Fitting a nanobody to a Sphingopyxis antitoxin domain

The surface this nanobody covers is a loop and the neighboring helices of a Sphingopyxis antitoxin Xre/MbcA/ParS-like toxin-binding domain-containing protein. Every structure and binding effect described here is computed, not measured.

The target sequence is: MPAARARTNPFRRRRPFAPLPPQEAKRQGAISALAFQLLGGRDPALTFLNGESAELRGRPIAIATLSDTGYALVEREIRSRAAETGERHVR

The starting nanobody is: QLQLVESGGGLVQAGGSLRLSCTASGSTYAMGWFRQGPGKEREFVAYILVSSGRTYYADSVKGRFTISRDNAKNTLYLQMNSLKSEDTAVYYCAAIPSSGGYREVWGKGTRVTVSS

In silico complex, binder last:
């Protein structure tokens, strides 16, 4: 049976036919890798990257991809979250 | 269209101080500084979220540089103290406008040279 898939995406980009510019592709890959590395695996990283953030005014993956300033904001948030959960062997 | 005008770069001796300024022509969500040293890739220095005042610094400048903003003048400052030769770079102001998604705008840059 075909699975029900929502084709509609309320969040749309302005580049329907162009690949990501090199800088955006680099930022997208780097921020994803950082989140996977520091946030405890695939599910926590994807939840953070794709969830709406009121403080950042959008999804972290979009913010980090589209500008160097946005990348710095999201990187800071990732590292802050990792530090708050980073006390190992203290029970 | 948002425009950013930088000033304050120059030649300064190691151990000295310098203040950079950046005036924005319109409303911004976030403003910050990046720098590019000789033979290096551009790197993040500091940013401020305009409405909350929340700040973030690169580890290499923590404790020496202070970012601040004068909301009435729509002007961003970077106070640089205890300057080192490794701080020699072109410093760029960058901002995300309050509207238009996450697109950023860049200034032309201002050169800081730290000599001994």

Numbering is sequential along each chain and follows no antibody scheme. On the target, the loop carries Glu55, Leu56 and Arg57, and a short helix presents Ala62, Ile63 and Leu66. Ser67 then leads into a longer helix, which begins with Asp68 and Thr69, continues through nonpolar Ala72 and Leu73, and reaches charged Arg76 and Glu77. Each candidate is made from, and compared with, the current lead, the best design so far.

The first candidate combines Y29D and L49R, and it comes out behind in the prediction. Binder Tyr29 originally lies against target Leu56 and Arg57, hydrogen bonding to the Leu56 backbone, while binder Leu49 meets target Glu55 and Leu73. The variant cannot be placed reliably on the target, and neither change can be singled out.

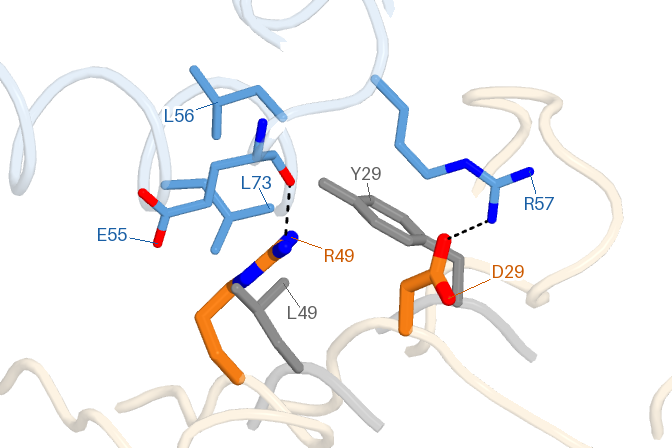
Y29D and L49R, with old side chains in gray, new ones in orange, and target Glu55, Leu56, Arg57 and Leu73 in blue. Only one of the repeated predictions is pictured each time, with dashes for its possible hydrogen bonds; the discussion ignores those that don't recur across predictions.

E104D is computed to be favorable. The binder's glutamate hydrogen bonds to target Thr69 and the backbone of Asp68 and Thr69, but sits close to the negative charge of Asp68. Aspartate keeps those bonds without that close approach. Exposed backbone amides at the start of a helix welcome a carboxylate, and the shorter side chain probably supplies one with less repulsion. E104D is carried forward.

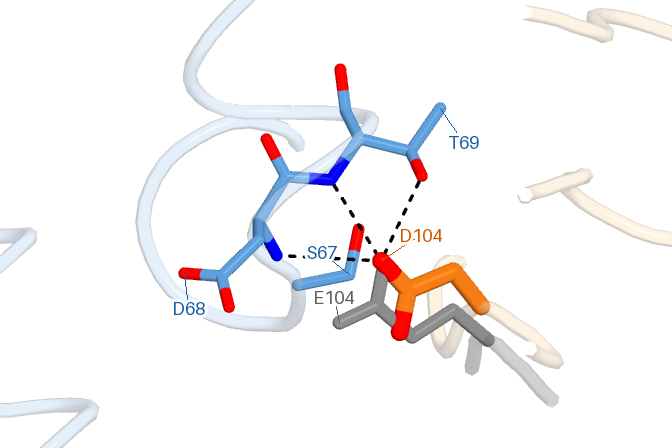
E104D beside target Ser67, Asp68 and Thr69.

S52G is neutral in the prediction. Binder Ser52 only grazes target Glu55, and glycine makes no lasting contact, so little seems to be at stake. The current lead keeps serine.

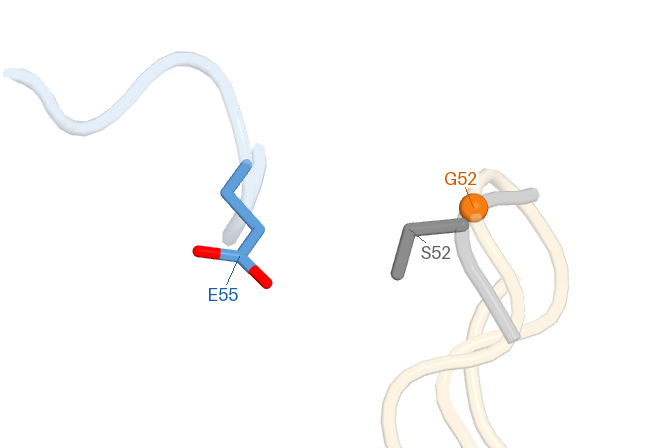
S52G near target Glu55.

D104Y is predicted to destabilize the complex severely. With no dependable model of the bound variant, the cause is uncertain, but a bulky neutral ring is unlikely to reproduce the aspartate's hydrogen bonds to target Asp68 and Thr69.

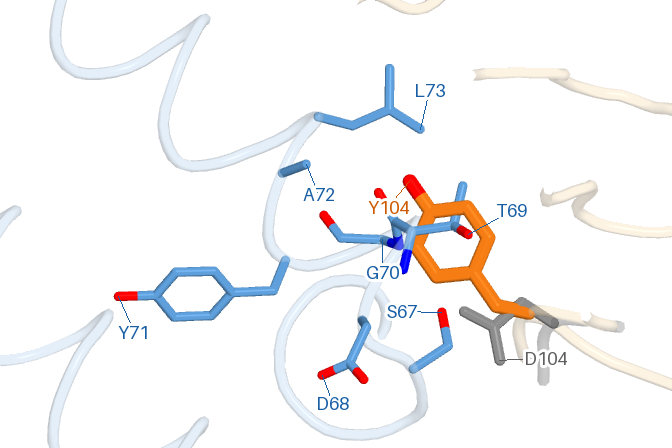
D104Y laid onto the earlier design's pose, with target Ser67 through Leu73.

With Y47I, the prediction puts the candidate far ahead. In the current lead, binder Tyr47 rests on target Leu73, and isoleucine does the same. Elsewhere, binder Tyr102 gains a hydrogen bond to the target's Arg57 backbone and leaves Gly58. A compact aliphatic group may fit the helix better than a phenol, though the contacts hardly explain so large a gain. Y47I joins E104D in the current lead.

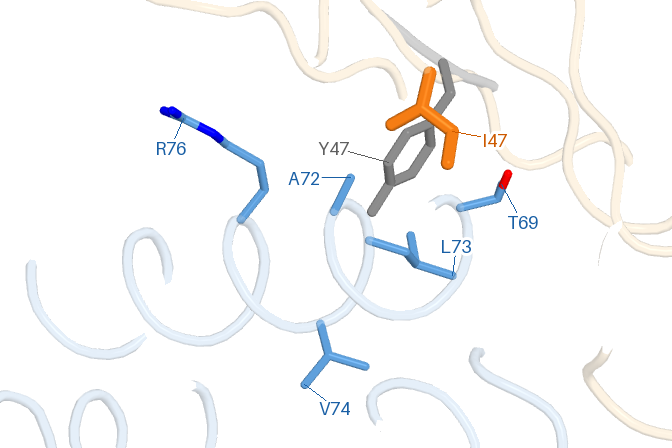
Y47I facing target Thr69, Ala72, Leu73 and Arg76.

I96T is computed to be unfavorable. Binder Ile96 sits against target Thr69, which the smaller, more polar threonine scarcely reaches, and binder Tyr102 loses contact with target Ala62. Looser packing is the likely cost.

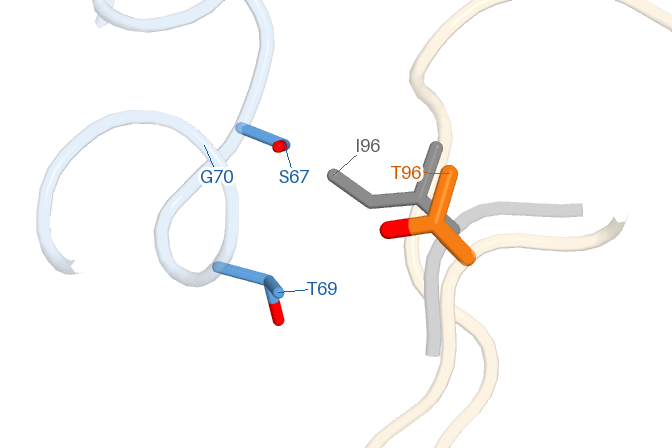
I96T with target Ser67, Thr69 and Gly70.

Pairing Y29R with the reversal I47Y leaves the candidate far behind in the prediction. Binder Arg29 only brushes target Leu56 and Arg57, losing the tyrosine's hydrogen bond to the backbone. The restored Tyr47 touches target Ala72, Leu73 and Arg76 and bonds to the Leu73 backbone, yet these added contacts do not rescue the pair. Both changes may contribute to the loss.

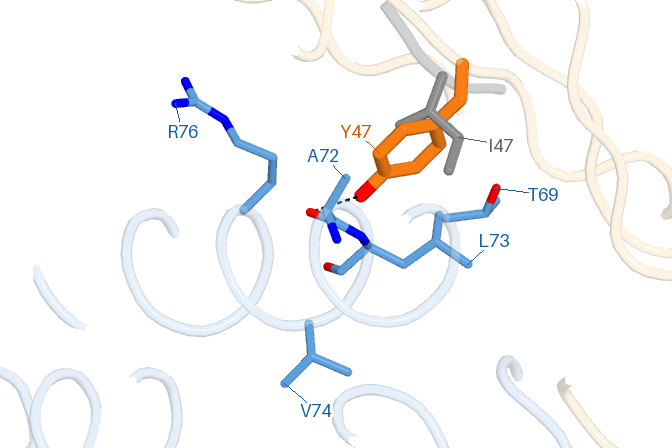
I47Y against target Thr69, Ala72, Leu73 and Arg76.

Together, S51P and S52G are predicted to stabilize the complex. Binder Ser51 has no consistent partner, whereas proline settles against target Arg57, with Gly52 just within reach. Binder Leu49 shifts from target Glu55 and Leu73 to Leu56, and binder Tyr29 picks up Leu73. Since S52G alone was neutral in an earlier lead, the proline or the pair may be reshaping the binder's loop. Both changes are carried forward.

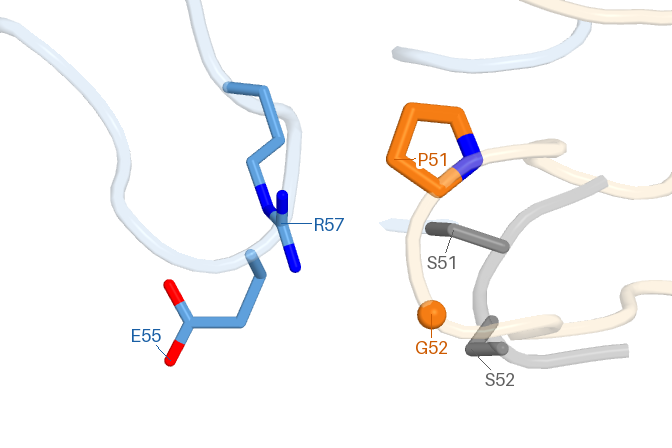
S51P and S52G near target Glu55 and Arg57.

Y56R comes out behind in the prediction. Binder Tyr56 spans target Leu73, Arg76 and Glu77 and hydrogen bonds to Glu77. Arginine keeps Arg76 and forms a salt bridge with target Glu75, but approaches the positive Arg79. The new bridge apparently cannot pay for that repulsion and the lost ring contacts.

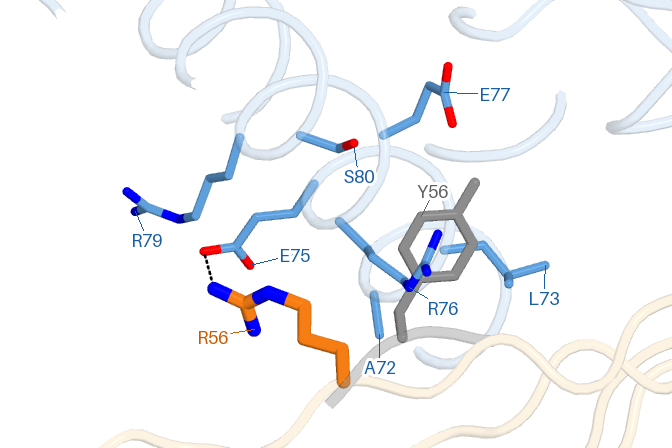
Y56R among target Leu73, Glu75, Arg76, Glu77 and Arg79.

On its own, Y29R is computed to be unfavorable. Binder Tyr29 now links the target's loop and helix, bonding to the Leu56 backbone and leaning on Leu73. Arginine does neither and merely skims target Arg57, which suggests that a flexible cation is a poor substitute here.

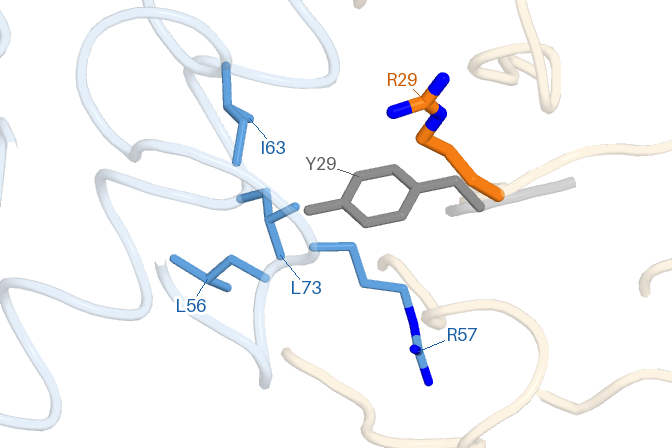
Y29R with target Leu56, Arg57, Ile63 and Leu73.

The single change L49R is predicted to destabilize the complex. The binder trades leucine's contact with target Leu56 for contacts with Leu73 and Glu55, including a salt bridge to the latter. Binder Phe34, Phe44 and Tyr56 also lose packing along the target helix, which plausibly outweighs the charge pair.

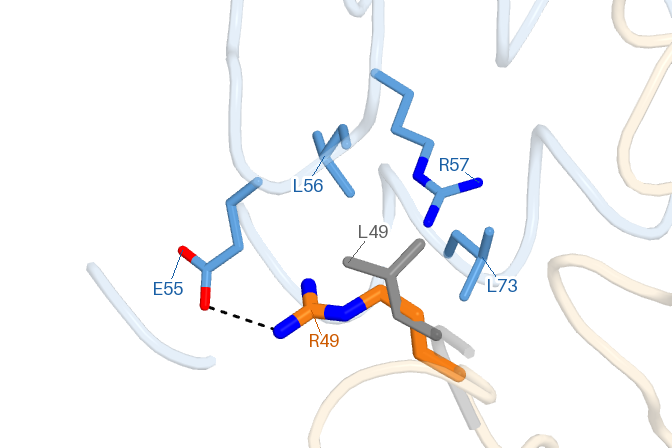
L49R beside target Glu55, Leu56, Arg57 and Leu73.

For D104H, the computed effect is strongly unfavorable. Histidine retains the aspartate's hydrogen bonds to target Thr69 and also touches Asp68, but binder Arg42 loses its salt bridge to Asp68. Taken with glutamate and tyrosine, this suggests that both small size and negative charge matter at position 104.

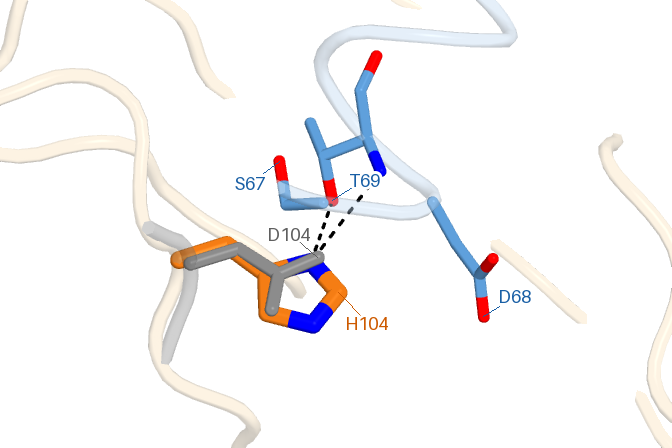
D104H at target Ser67, Asp68 and Thr69.

Y56K falls behind the current lead in the prediction. Lysine makes a salt bridge with target Glu77 and still lies along Arg76, but gives up the ring's packing against Leu73 and Glu77. As with arginine, charge seems not to replace a broad aromatic face.

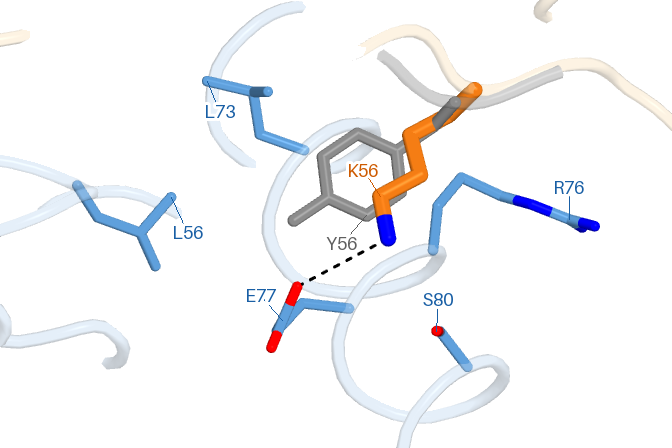
Y56K with target Leu73, Arg76 and Glu77.

Combining L49I and Y56N is computed to be highly unfavorable. Binder Ile49 meets target Leu73 instead of Leu56, while Asn56 keeps only target Arg76 of the tyrosine's partners. The salt bridge from binder Asp59 to Arg76 also disappears. Losing the ring probably matters again, but its share cannot be separated from that of L49I.

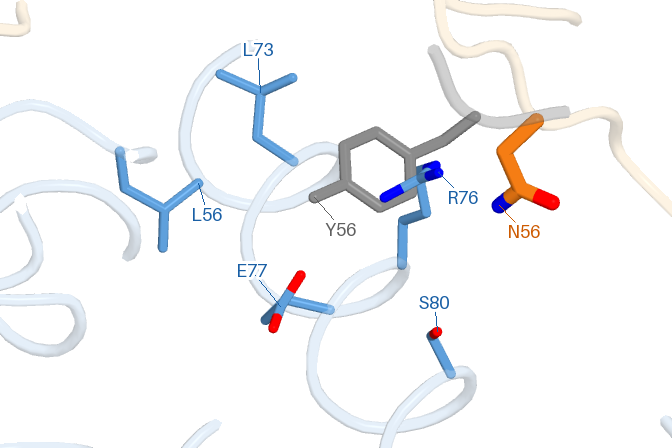
Y56N near target Leu73, Arg76 and Glu77.

The charge reversal R54E is predicted to destabilize the complex greatly. Binder Arg54 rests on target Glu55 and forms a salt bridge with Glu77. Glutamate loses both and lies against target Arg76 instead, presumably repelled by the acidic side chains.

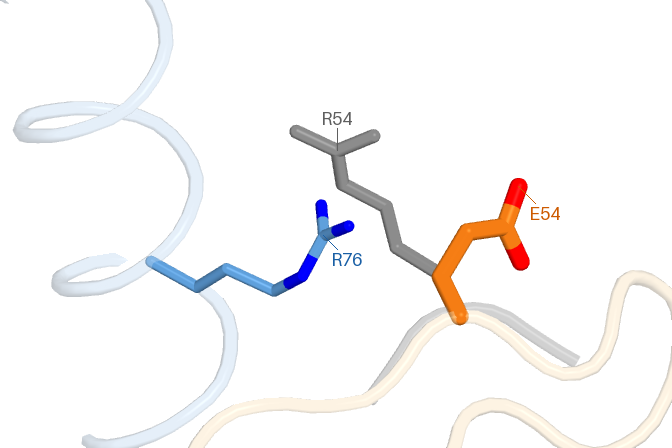
R54E and target Arg76, with the old binder laid onto the new pose.

A candidate carrying I47Y and L49Y comes out far behind in the prediction. Binder position 47 exchanges target Thr69 for Ala72 and Arg76, position 49 leaves target Leu56, and both new rings lie on Leu73. Binder Tyr29 and Tyr56 lose that leucine, and Tyr29 moves its hydrogen bond from the target's Leu56 backbone to that of Glu55. The added rings may be crowding out better-placed neighbors.

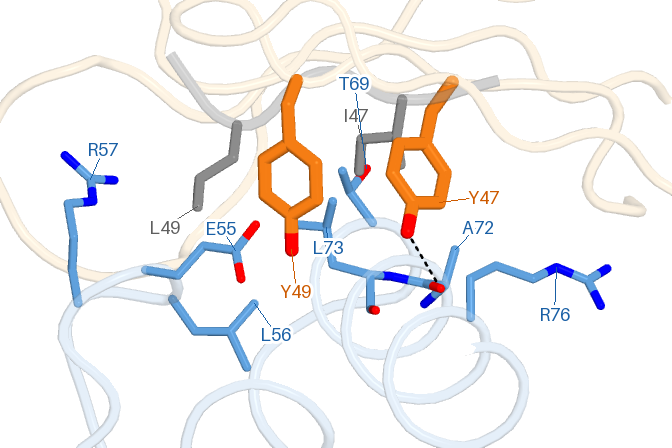
I47Y and L49Y with target Glu55, Leu56, Thr69, Ala72, Leu73 and Arg76.

The best design overall carries Y47I, S51P, S52G and E104D. It comes out far ahead of the start in the prediction, with a confidently modelled interface.

Its sequence is: QLQLVESGGGLVQAGGSLRLSCTASGSTYAMGWFRQGPGKEREFVAIILVPGGRTYYADSVKGRFTISRDNAKNTLYLQMNSLKSEDTAVYYCAAIPSSGGYRDVWGKGTRVTVSS

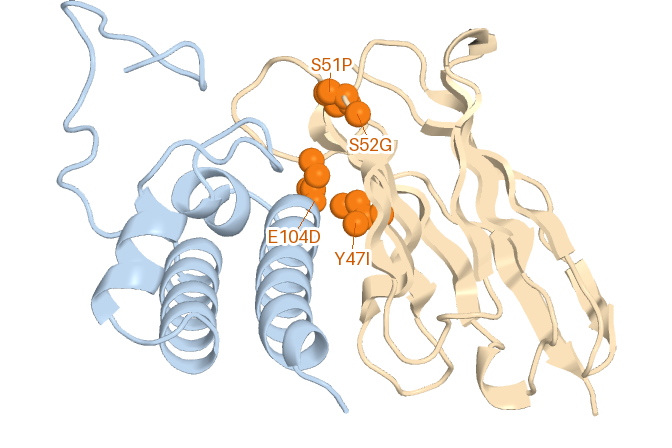
The whole final complex, with the target in pale blue, the binder in pale orange, and side chains that differ from the start as orange spheres.

At the start of the target's longer helix, the predictions favor a short acid at binder position 104, hydrogen bonded to Thr69. Along the helix, they favor isoleucines at binder positions 47 and 96, tyrosine at 56 across target Leu73, Arg76 and Glu77, and arginine at 54 to pair with Glu77. Against the target's loop, they favor binder Tyr29, Leu49 and the Pro51–Gly52 pair. Binder Phe34, Arg42, Phe44, Asp59, Tyr102 and Arg103 add packing and salt bridges in the model, though none was varied.

The predictions argue against a ring at binder position 104, tyrosine at 47, an acid at 54 and a smaller polar residue at 96. They also disfavor trading the packed side chains at 29, 49 or 56 for long, positively charged ones, even where a new salt bridge forms.